# A minibinder along the strand and helix of a DUF3090 protein

The surface covered by the binder consisted of an exposed strand, the loop following it and a neighbouring helix, all belonging to a DUF3090 family protein from a Chloroflexota bacterium. All the structures and binding effects we will look at were computed, and none was measured.

Target sequence: MPLSMSASDRDLGSVDDIDVEAIGEPGHRTFRLLLETGTITAALWIEKEQLEHLATIIEQQVARVNRDRPSGPHPSLTLATRFPSSPSIELKVGRLGVGFDIELRKFVLTADSIEPDEPGLSCTATQLQAEALSTKIVSVAAAGRPRCPLCGAPMGANHVCPASNGHVHV

Starting binder, 81 residues: RRIKDPLIFIELELDENGKLKVNFVGARGFEDPNEFKEFIREGVETMSSEEFREFLKEKYKDDEIVIDFLMDAYEFLKENQ

The two are predicted to dock like this:
């Protein structure tokens, strides 16, 4: 199809800011990733399970590429506190892609819409942005879960309690 | 898709029943995503982490970066299956 612009990704390049938030009542929350570059803002509606796996992938990849990096404070993500009610781009994600680009030394995020003919998007984020994002995803996705009685962390299907010598709790 | 030199590229897709599918679609050293997926799946199904790393050391000897990539894919697939 020569005029199918909806099949082309919108390349946002390196984002100035990234964030995540949950919207709605406990038990009925929806989740979105937030992106900002220049004057362009994008909201990506994503299912909870996709978001949780995204955080795991980022955490594992950061650990591999920065294993000698000194410990330091994580940046705080604040885009959600100022994100506009009518963003430039808004899509419901059917397929979320993530990887680390070795030459750029940045994470690449891609999103394909569940809507036919809607263009997807791609962007890059720094390792520090990705670290902060994965940390915040864990916090946001864990809200309303029971806390582990040993360590106080929210419990999920794959929770590994630091105090339990590596055994998984449910 | 604009990623040119991935360590690993992973896609997170919901199927029509709402079940999450995790797809490894690229890694350094493999051009065919299906070949990559089968290589990792066979490792997870037949070897422990220690066995798979030793297997990779025999195949790739001095290429520690590739070995680390393949171990990352192995561990991710093992933990998400």
């Amino acid at each position: 199809m020569p005029l199918s612009m909806s099949a082309s990704d919108r390349d946002l390049g390196s984002v100035d800011d990234i964030d995540v938030e949950a919207i709605g009542e406990p038990g009925h929350r929806t989740f979105r990733l937030l992106l900002e570059t220049g004057t362009i803002t994008a909201a990506l509606w994503i299912e909870k399970e996709q978001l949780e796996h995204l955080a795991t992938i980022i955490e594992q990849q950061v650990a591999r590429v920065n294993r000698d990096r000194p410990s330091g404070p994580h940046p705080s993500l604040t885009l959600a506190t100022r994100f506009p009610s009518s963003p430039s781009i808004e899509l419901k994600v059917g397929r979320l892609g993530v990887g680390f680009d070795i030459e750029l030394r940045k994470f690449v995020l891609t999103a394909d819409s569940i809507e036919p003919d809607e263009p997807g998007l791609s962007c890059t984020a720094t390792q520090l942005q990705a670290e902060a994002l994965s940390t915040k995803i864990v916090s946001v996705a864990a809200a309303g879960r029971p806390r582990c009685p040993l360590c106080g962390a929210p419990m999920g299907a794959n929770h590994v309690c630091p105090a339990s010598n590596g055994h998984v709790h449910v | 898709r604009r990623i040119k030199d991935p360590l690993i590229f992973i896609e997170l897709e919901l199927d029509e029943n709402g079940k999450l599918k995790v797809n490894f679609v690229g890694a350094r050293g493999f051009e065919d995503p299906n070949e990559f997926k089968e290589f990792i799946r066979e490792g997870v199904e037949t070897m422990s982490s220690e066995e798979f790393r030793e297997f990779l050391k025999e195949k790739y000897k001095d290429d520690e970066i590739v070995i680390d990539f393949l171990m990352d894919a192995y561990e991710f697939l093992k933990e998400n299956q």

The binder's first strand paired with the target's backbone at Leu96, Val98 and Phe100. Its second strand and third helix met the target helix, between Glu49 and Arg64. Each step was made on the best design so far.

## The helix and the paired strand

We began with D72E. The binder's Asp72 formed a salt bridge with target Arg64. Predicted affinity was essentially unchanged, and Asp72 stayed. Glutamate kept the bridge and added packing against Arg64, so either acid seemed to serve.

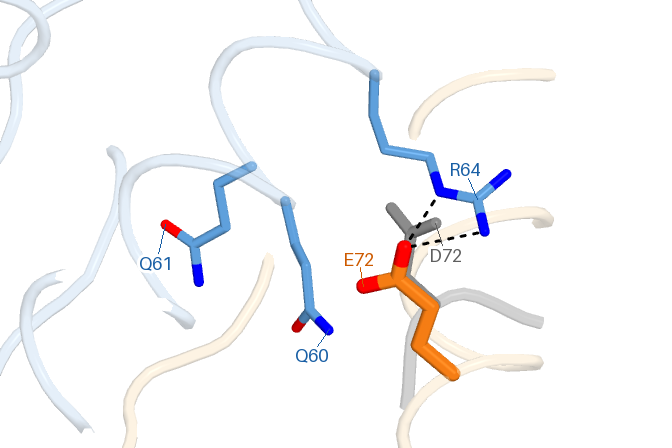
D72E near target Gln60, Gln61 and Arg64, with the old side chain gray, the new one orange and target residues blue. The close-ups each come from a single predicted structure, whose polar contacts are dashed; the text goes by what most predictions agree on, which may be fewer bonds.

Step two combined L12Q and E13T. Leu12 lay against target Gln50, His53, Leu54, Ile57 and Leu96, while Glu13 formed a salt bridge with Arg95. The pair scored level with the start and was dropped. Gln12 gave up Leu54 and Ile57 but hydrogen-bonded to His53 and kept the backbone pairing with Leu96; Thr13 merely packed on Arg95. Gains and losses may have cancelled.

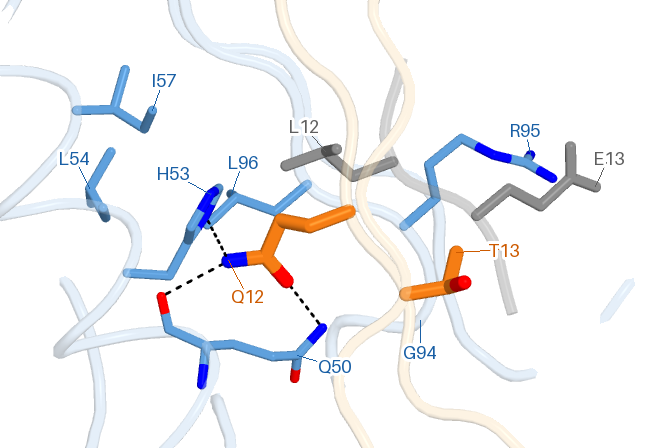
L12Q and E13T beside target Gln50, His53, Leu54, Ile57, Arg95 and Leu96.

Then came R2L, F69Y and E79F. Arg2 only grazed target Asp11 and Ser122, and the two helix residues had no lasting contact. This was an equally good predicted binder and was not kept. Tyr69 reached target Gln61 and Arg64, hydrogen-bonding to the former's backbone, but Leu2 stayed peripheral and Phe79 found no partner.

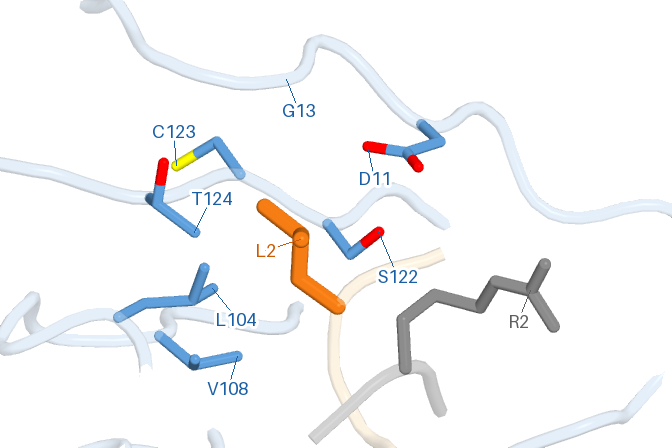
R2L near target Asp11, Val108, Ser122, Cys123 and Thr124.

Step four made I8K and L20Y. Ile8 brushed target Gln61 and Val98 through Phe100, while Leu20, on the second strand, rested against Glu49, Gln50 and His53. Predicted affinity was lower, and both were rejected. No reliable bound arrangement emerged. A charge beside the paired strands or a bulky ring against the helix could have been responsible.

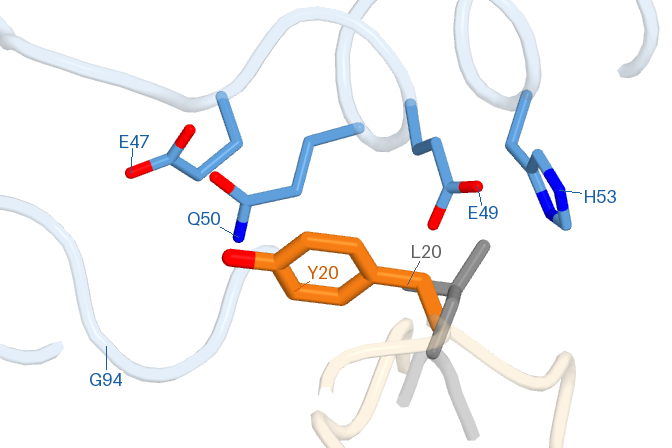
L20Y beside target Glu47, Glu49, Gln50 and His53.

In step five, I8L and I10K came with I65L. Ile8 touched the target only lightly, Ile10 packed on Ile57 and paired with Val98, and Ile65 had no stable contact. The variant scored above the start and became the best design so far.

The binder shifted on the target. Leu8 now paired with the Phe100 backbone and packed on Ile102, Lys10 preserved its predecessor's contacts, and Leu65 reached Arg64 and Val65. The binder's Asp5 also left the like-charged target Glu103. A better seating probably helped, though no single substitution could be credited.

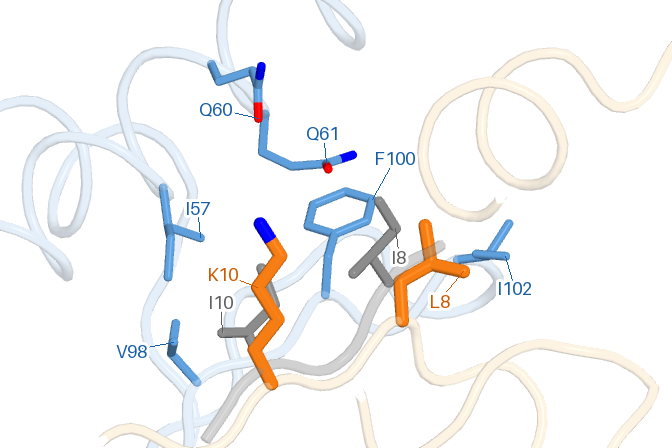
I10K and I8L among target Ile57, Gln61, Val98, Phe100 and Ile102.

## Along the strand and at its ends

Step six tried R2S, L14I and L20N. Arg2 had no regular partner, Leu14 touched target Glu47, and Leu20 still covered Glu49, Gln50 and His53. This was expected to be a much weaker binder and was discarded. Again the model could not place it with confidence. Both such variants had replaced Leu20, hinting that this patch suited a medium-sized hydrocarbon side chain.

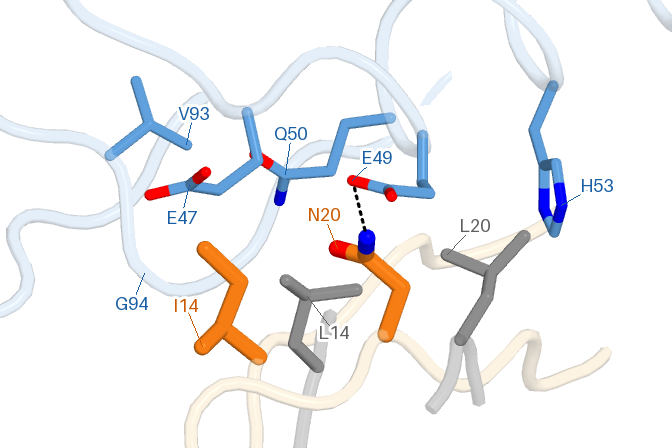
L20N and L14I near target Glu47, Glu49, Gln50 and His53.

F9M came alone. Phe9 lay across target Gly97, Val98, Gly99 and Thr110. Predicted affinity was higher, and methionine was carried forward. It touched the same residues except Gly99, so added contacts did not explain the gain. A flexible chain may have fitted this glycine-rich surface more easily than a rigid ring.

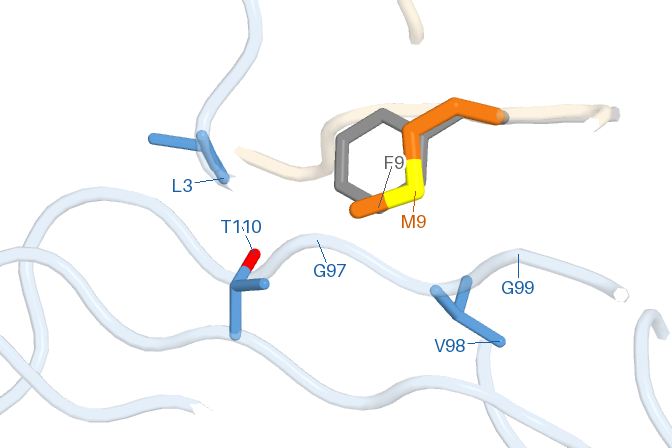
F9M over target Gly97, Val98, Gly99 and Thr110.

Step eight paired P6R with L14I. Pro6 made a backbone hydrogen bond to target Ile102 and packed on Glu103; Leu14 touched Glu47. The design scored about the same and was set aside. Arg6 kept that bond and formed salt bridges with Asp101 and Glu103, while Ile14 added Gln50. Exposed salt bridges often yield little, because water competes for the charges.

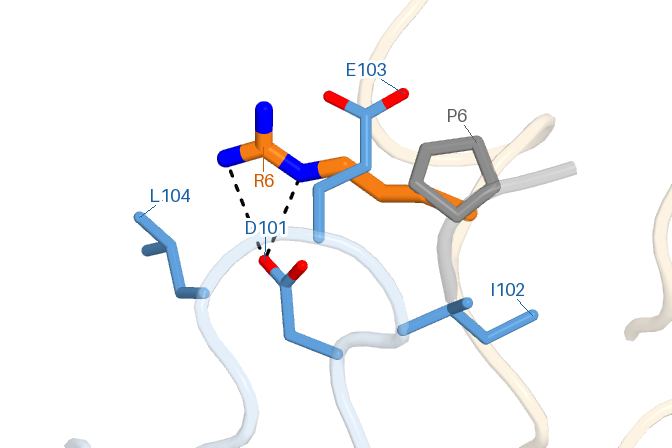
P6R beside target Asp101, Ile102, Glu103 and Leu104.

P6R returned in step nine, with F76W. Pro6 still sat by target Ile102 and Glu103, while Phe76 no longer had the helix contacts it made at the start. The result was a better predicted binder, and both were retained. Arg6 again bridged the two acids, and Trp76 reached target His53. Given step eight, the larger ring may have made the difference, but it was never tried alone.

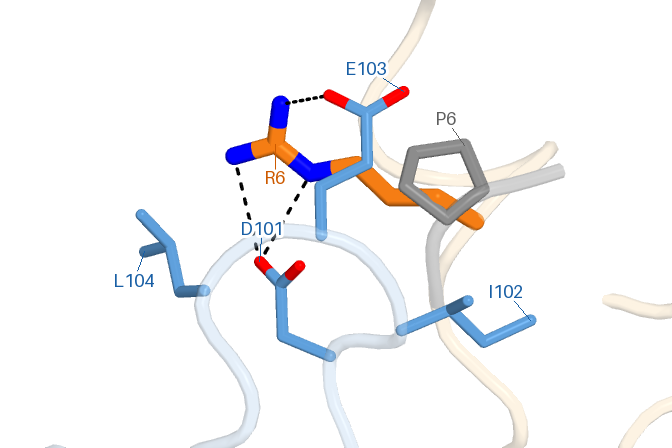
P6R at the target loop spanning Asp101 to Leu104.

Step ten was L14V, shortening the leucine that touched target Glu47. Predicted affinity held steady, and Leu14 remained. Valine contacted both Glu47 and Gln50, while the binder's Leu12 lost Leu54. This end of the strand appeared indifferent to the exact aliphatic shape.

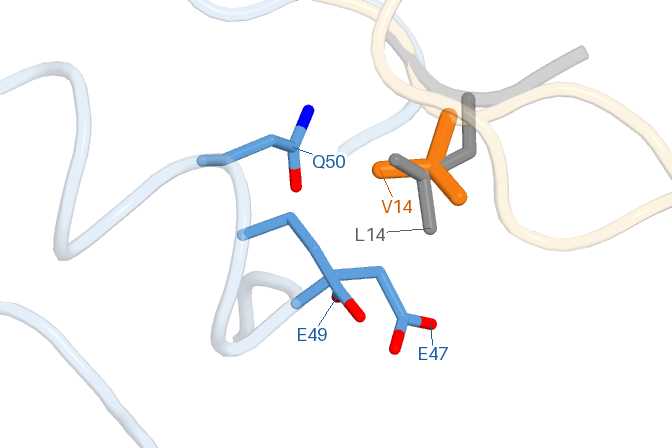
L14V beside target Glu47, Glu49 and Gln50.

## The acidic loop and the periphery

Next, R6Y replaced the arginine that bridged target Asp101 and Glu103 and bonded to the Ile102 backbone. It was a poorer predicted binder, so Arg6 stayed. Tyrosine only packed on Asp101, and Trp76 lost His53. Since uncharged proline had served about as well as arginine in step eight, losing the backbone bond may have mattered as much as losing the charge.

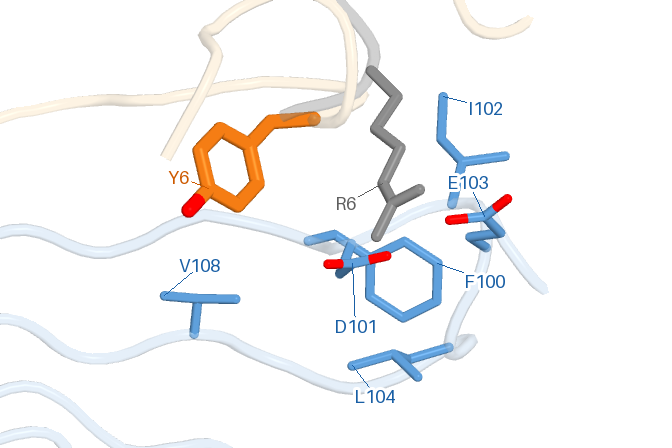
R6Y near target Phe100, Asp101, Ile102 and Glu103.

Step twelve brought K4P, L7I and K10I. Lys4 had no steady partner, Leu7 covered target Gly99 through Asp101 and Val108, and Lys10 touched Ile57 and paired with Val98, close to the like-charged Arg64. Predicted binding was similar, and none was adopted. Pro4 skimmed Met5, Ile7 lost Phe100, and Ile10 removed the charge conflict. The binder's Arg1 gained a salt bridge as Arg6 lost one, so these trades perhaps balanced.

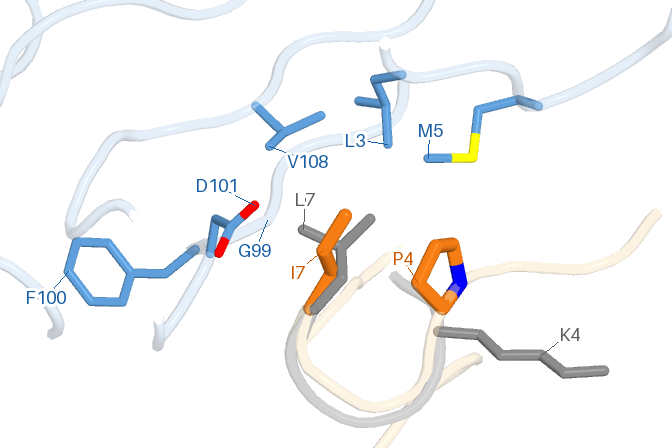
L7I and K4P near target Met5, Gly99, Phe100, Asp101 and Val108.

R6V, L8M and G26W followed. Arg6 engaged the acidic loop, Leu8 met target Phe100 and Ile102, and Gly26 had no consistent contact. The variant scored far below the best design so far and was abandoned. Val6 kept the backbone bond but lost both salt bridges, Met8 reproduced leucine's contacts, and Trp26 gained none. Lost charge pairing or strain in the binder's loop might have contributed, but the contacts hardly explained so large a fall.

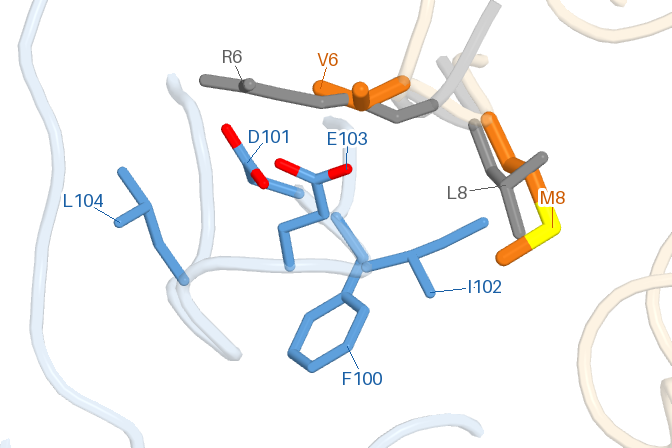
R6V and L8M beside target Phe100, Asp101, Ile102 and Glu103.

Step fourteen made G26M and D32N, at loop positions without steady target contacts. This design was expected to be a stronger binder and became the best so far. Neither new residue engaged the target, and Trp76 lost His53, so the contacts offered no explanation. An effect on the binder's own fold was possible.

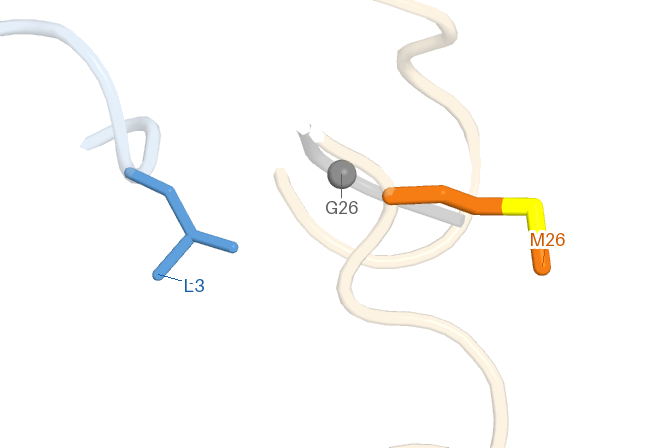
G26M with target Leu3.

Step fifteen combined L14I, E31D and K57R. Leu14 touched target Glu47, while Glu31, in a loop, and Lys57, in the second helix, had no persistent partners. Predicted affinity was about the same, and the substitutions were left out. Ile14 again added Gln50, and the other two stayed unengaged, consistent with conservative changes at tolerant sites.

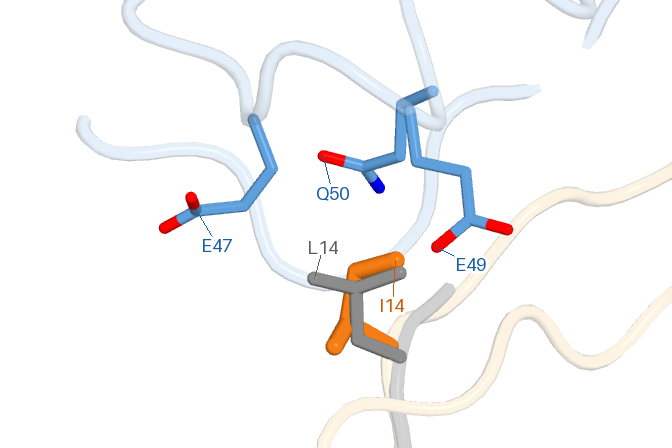
L14I next to target Glu47, Glu49 and Gln50.

## What this surface asks of a binder

The best design overall came from step fourteen and scored far above the start, with a confidently modelled interface. It carried P6R, I8L, F9M, I10K, G26M, D32N, I65L and F76W.

Final sequence: RRIKDRLLMKELELDENGKLKVNFVMARGFENPNEFKEFIREGVETMSSEEFREFLKEKYKDDELVIDFLMDAYEWLKENQ

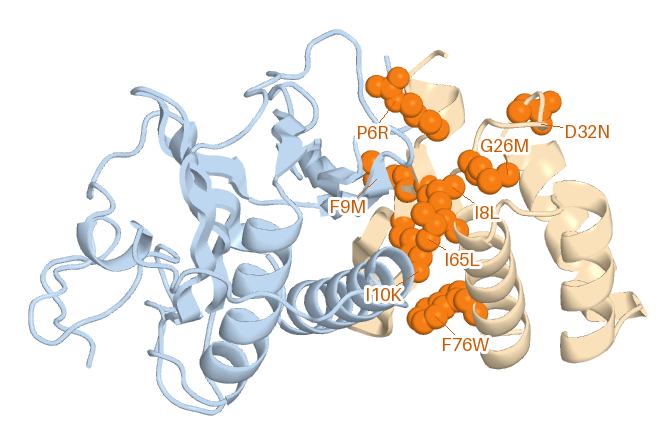
The final complex, with the target pale blue, the binder pale orange and side chains that differ from the start as orange spheres.

The predictions favored a continuous backbone pairing, with binder positions 6, 8, 10 and 12 bonded to target Ile102, Phe100, Val98 and Leu96. Along it, they favored aliphatic side chains at 7 and 8 and methionine over phenylalanine at 9, the only gain traced to one substitution. Leu12 and Leu20 covered the target helix around Gln50 and His53, and Leu65 packed by Arg64 and Val65. Position 10 accepted lysine or isoleucine, and position 14 leucine, isoleucine or valine.

At the rim, the favored design matched charges: binder Arg6 faced Asp101 and Glu103, Glu13 faced Arg95, and acids at 64, 68 and 72 faced target Arg64 and Arg67. Extra salt bridges, however, did not guarantee higher predicted affinity.

The predictions argued against tyrosine at 6. They also counselled caution over replacing Leu20, putting lysine at 8, or combining Val6, Met8 and Trp26, although those substitutions were only seen in groups.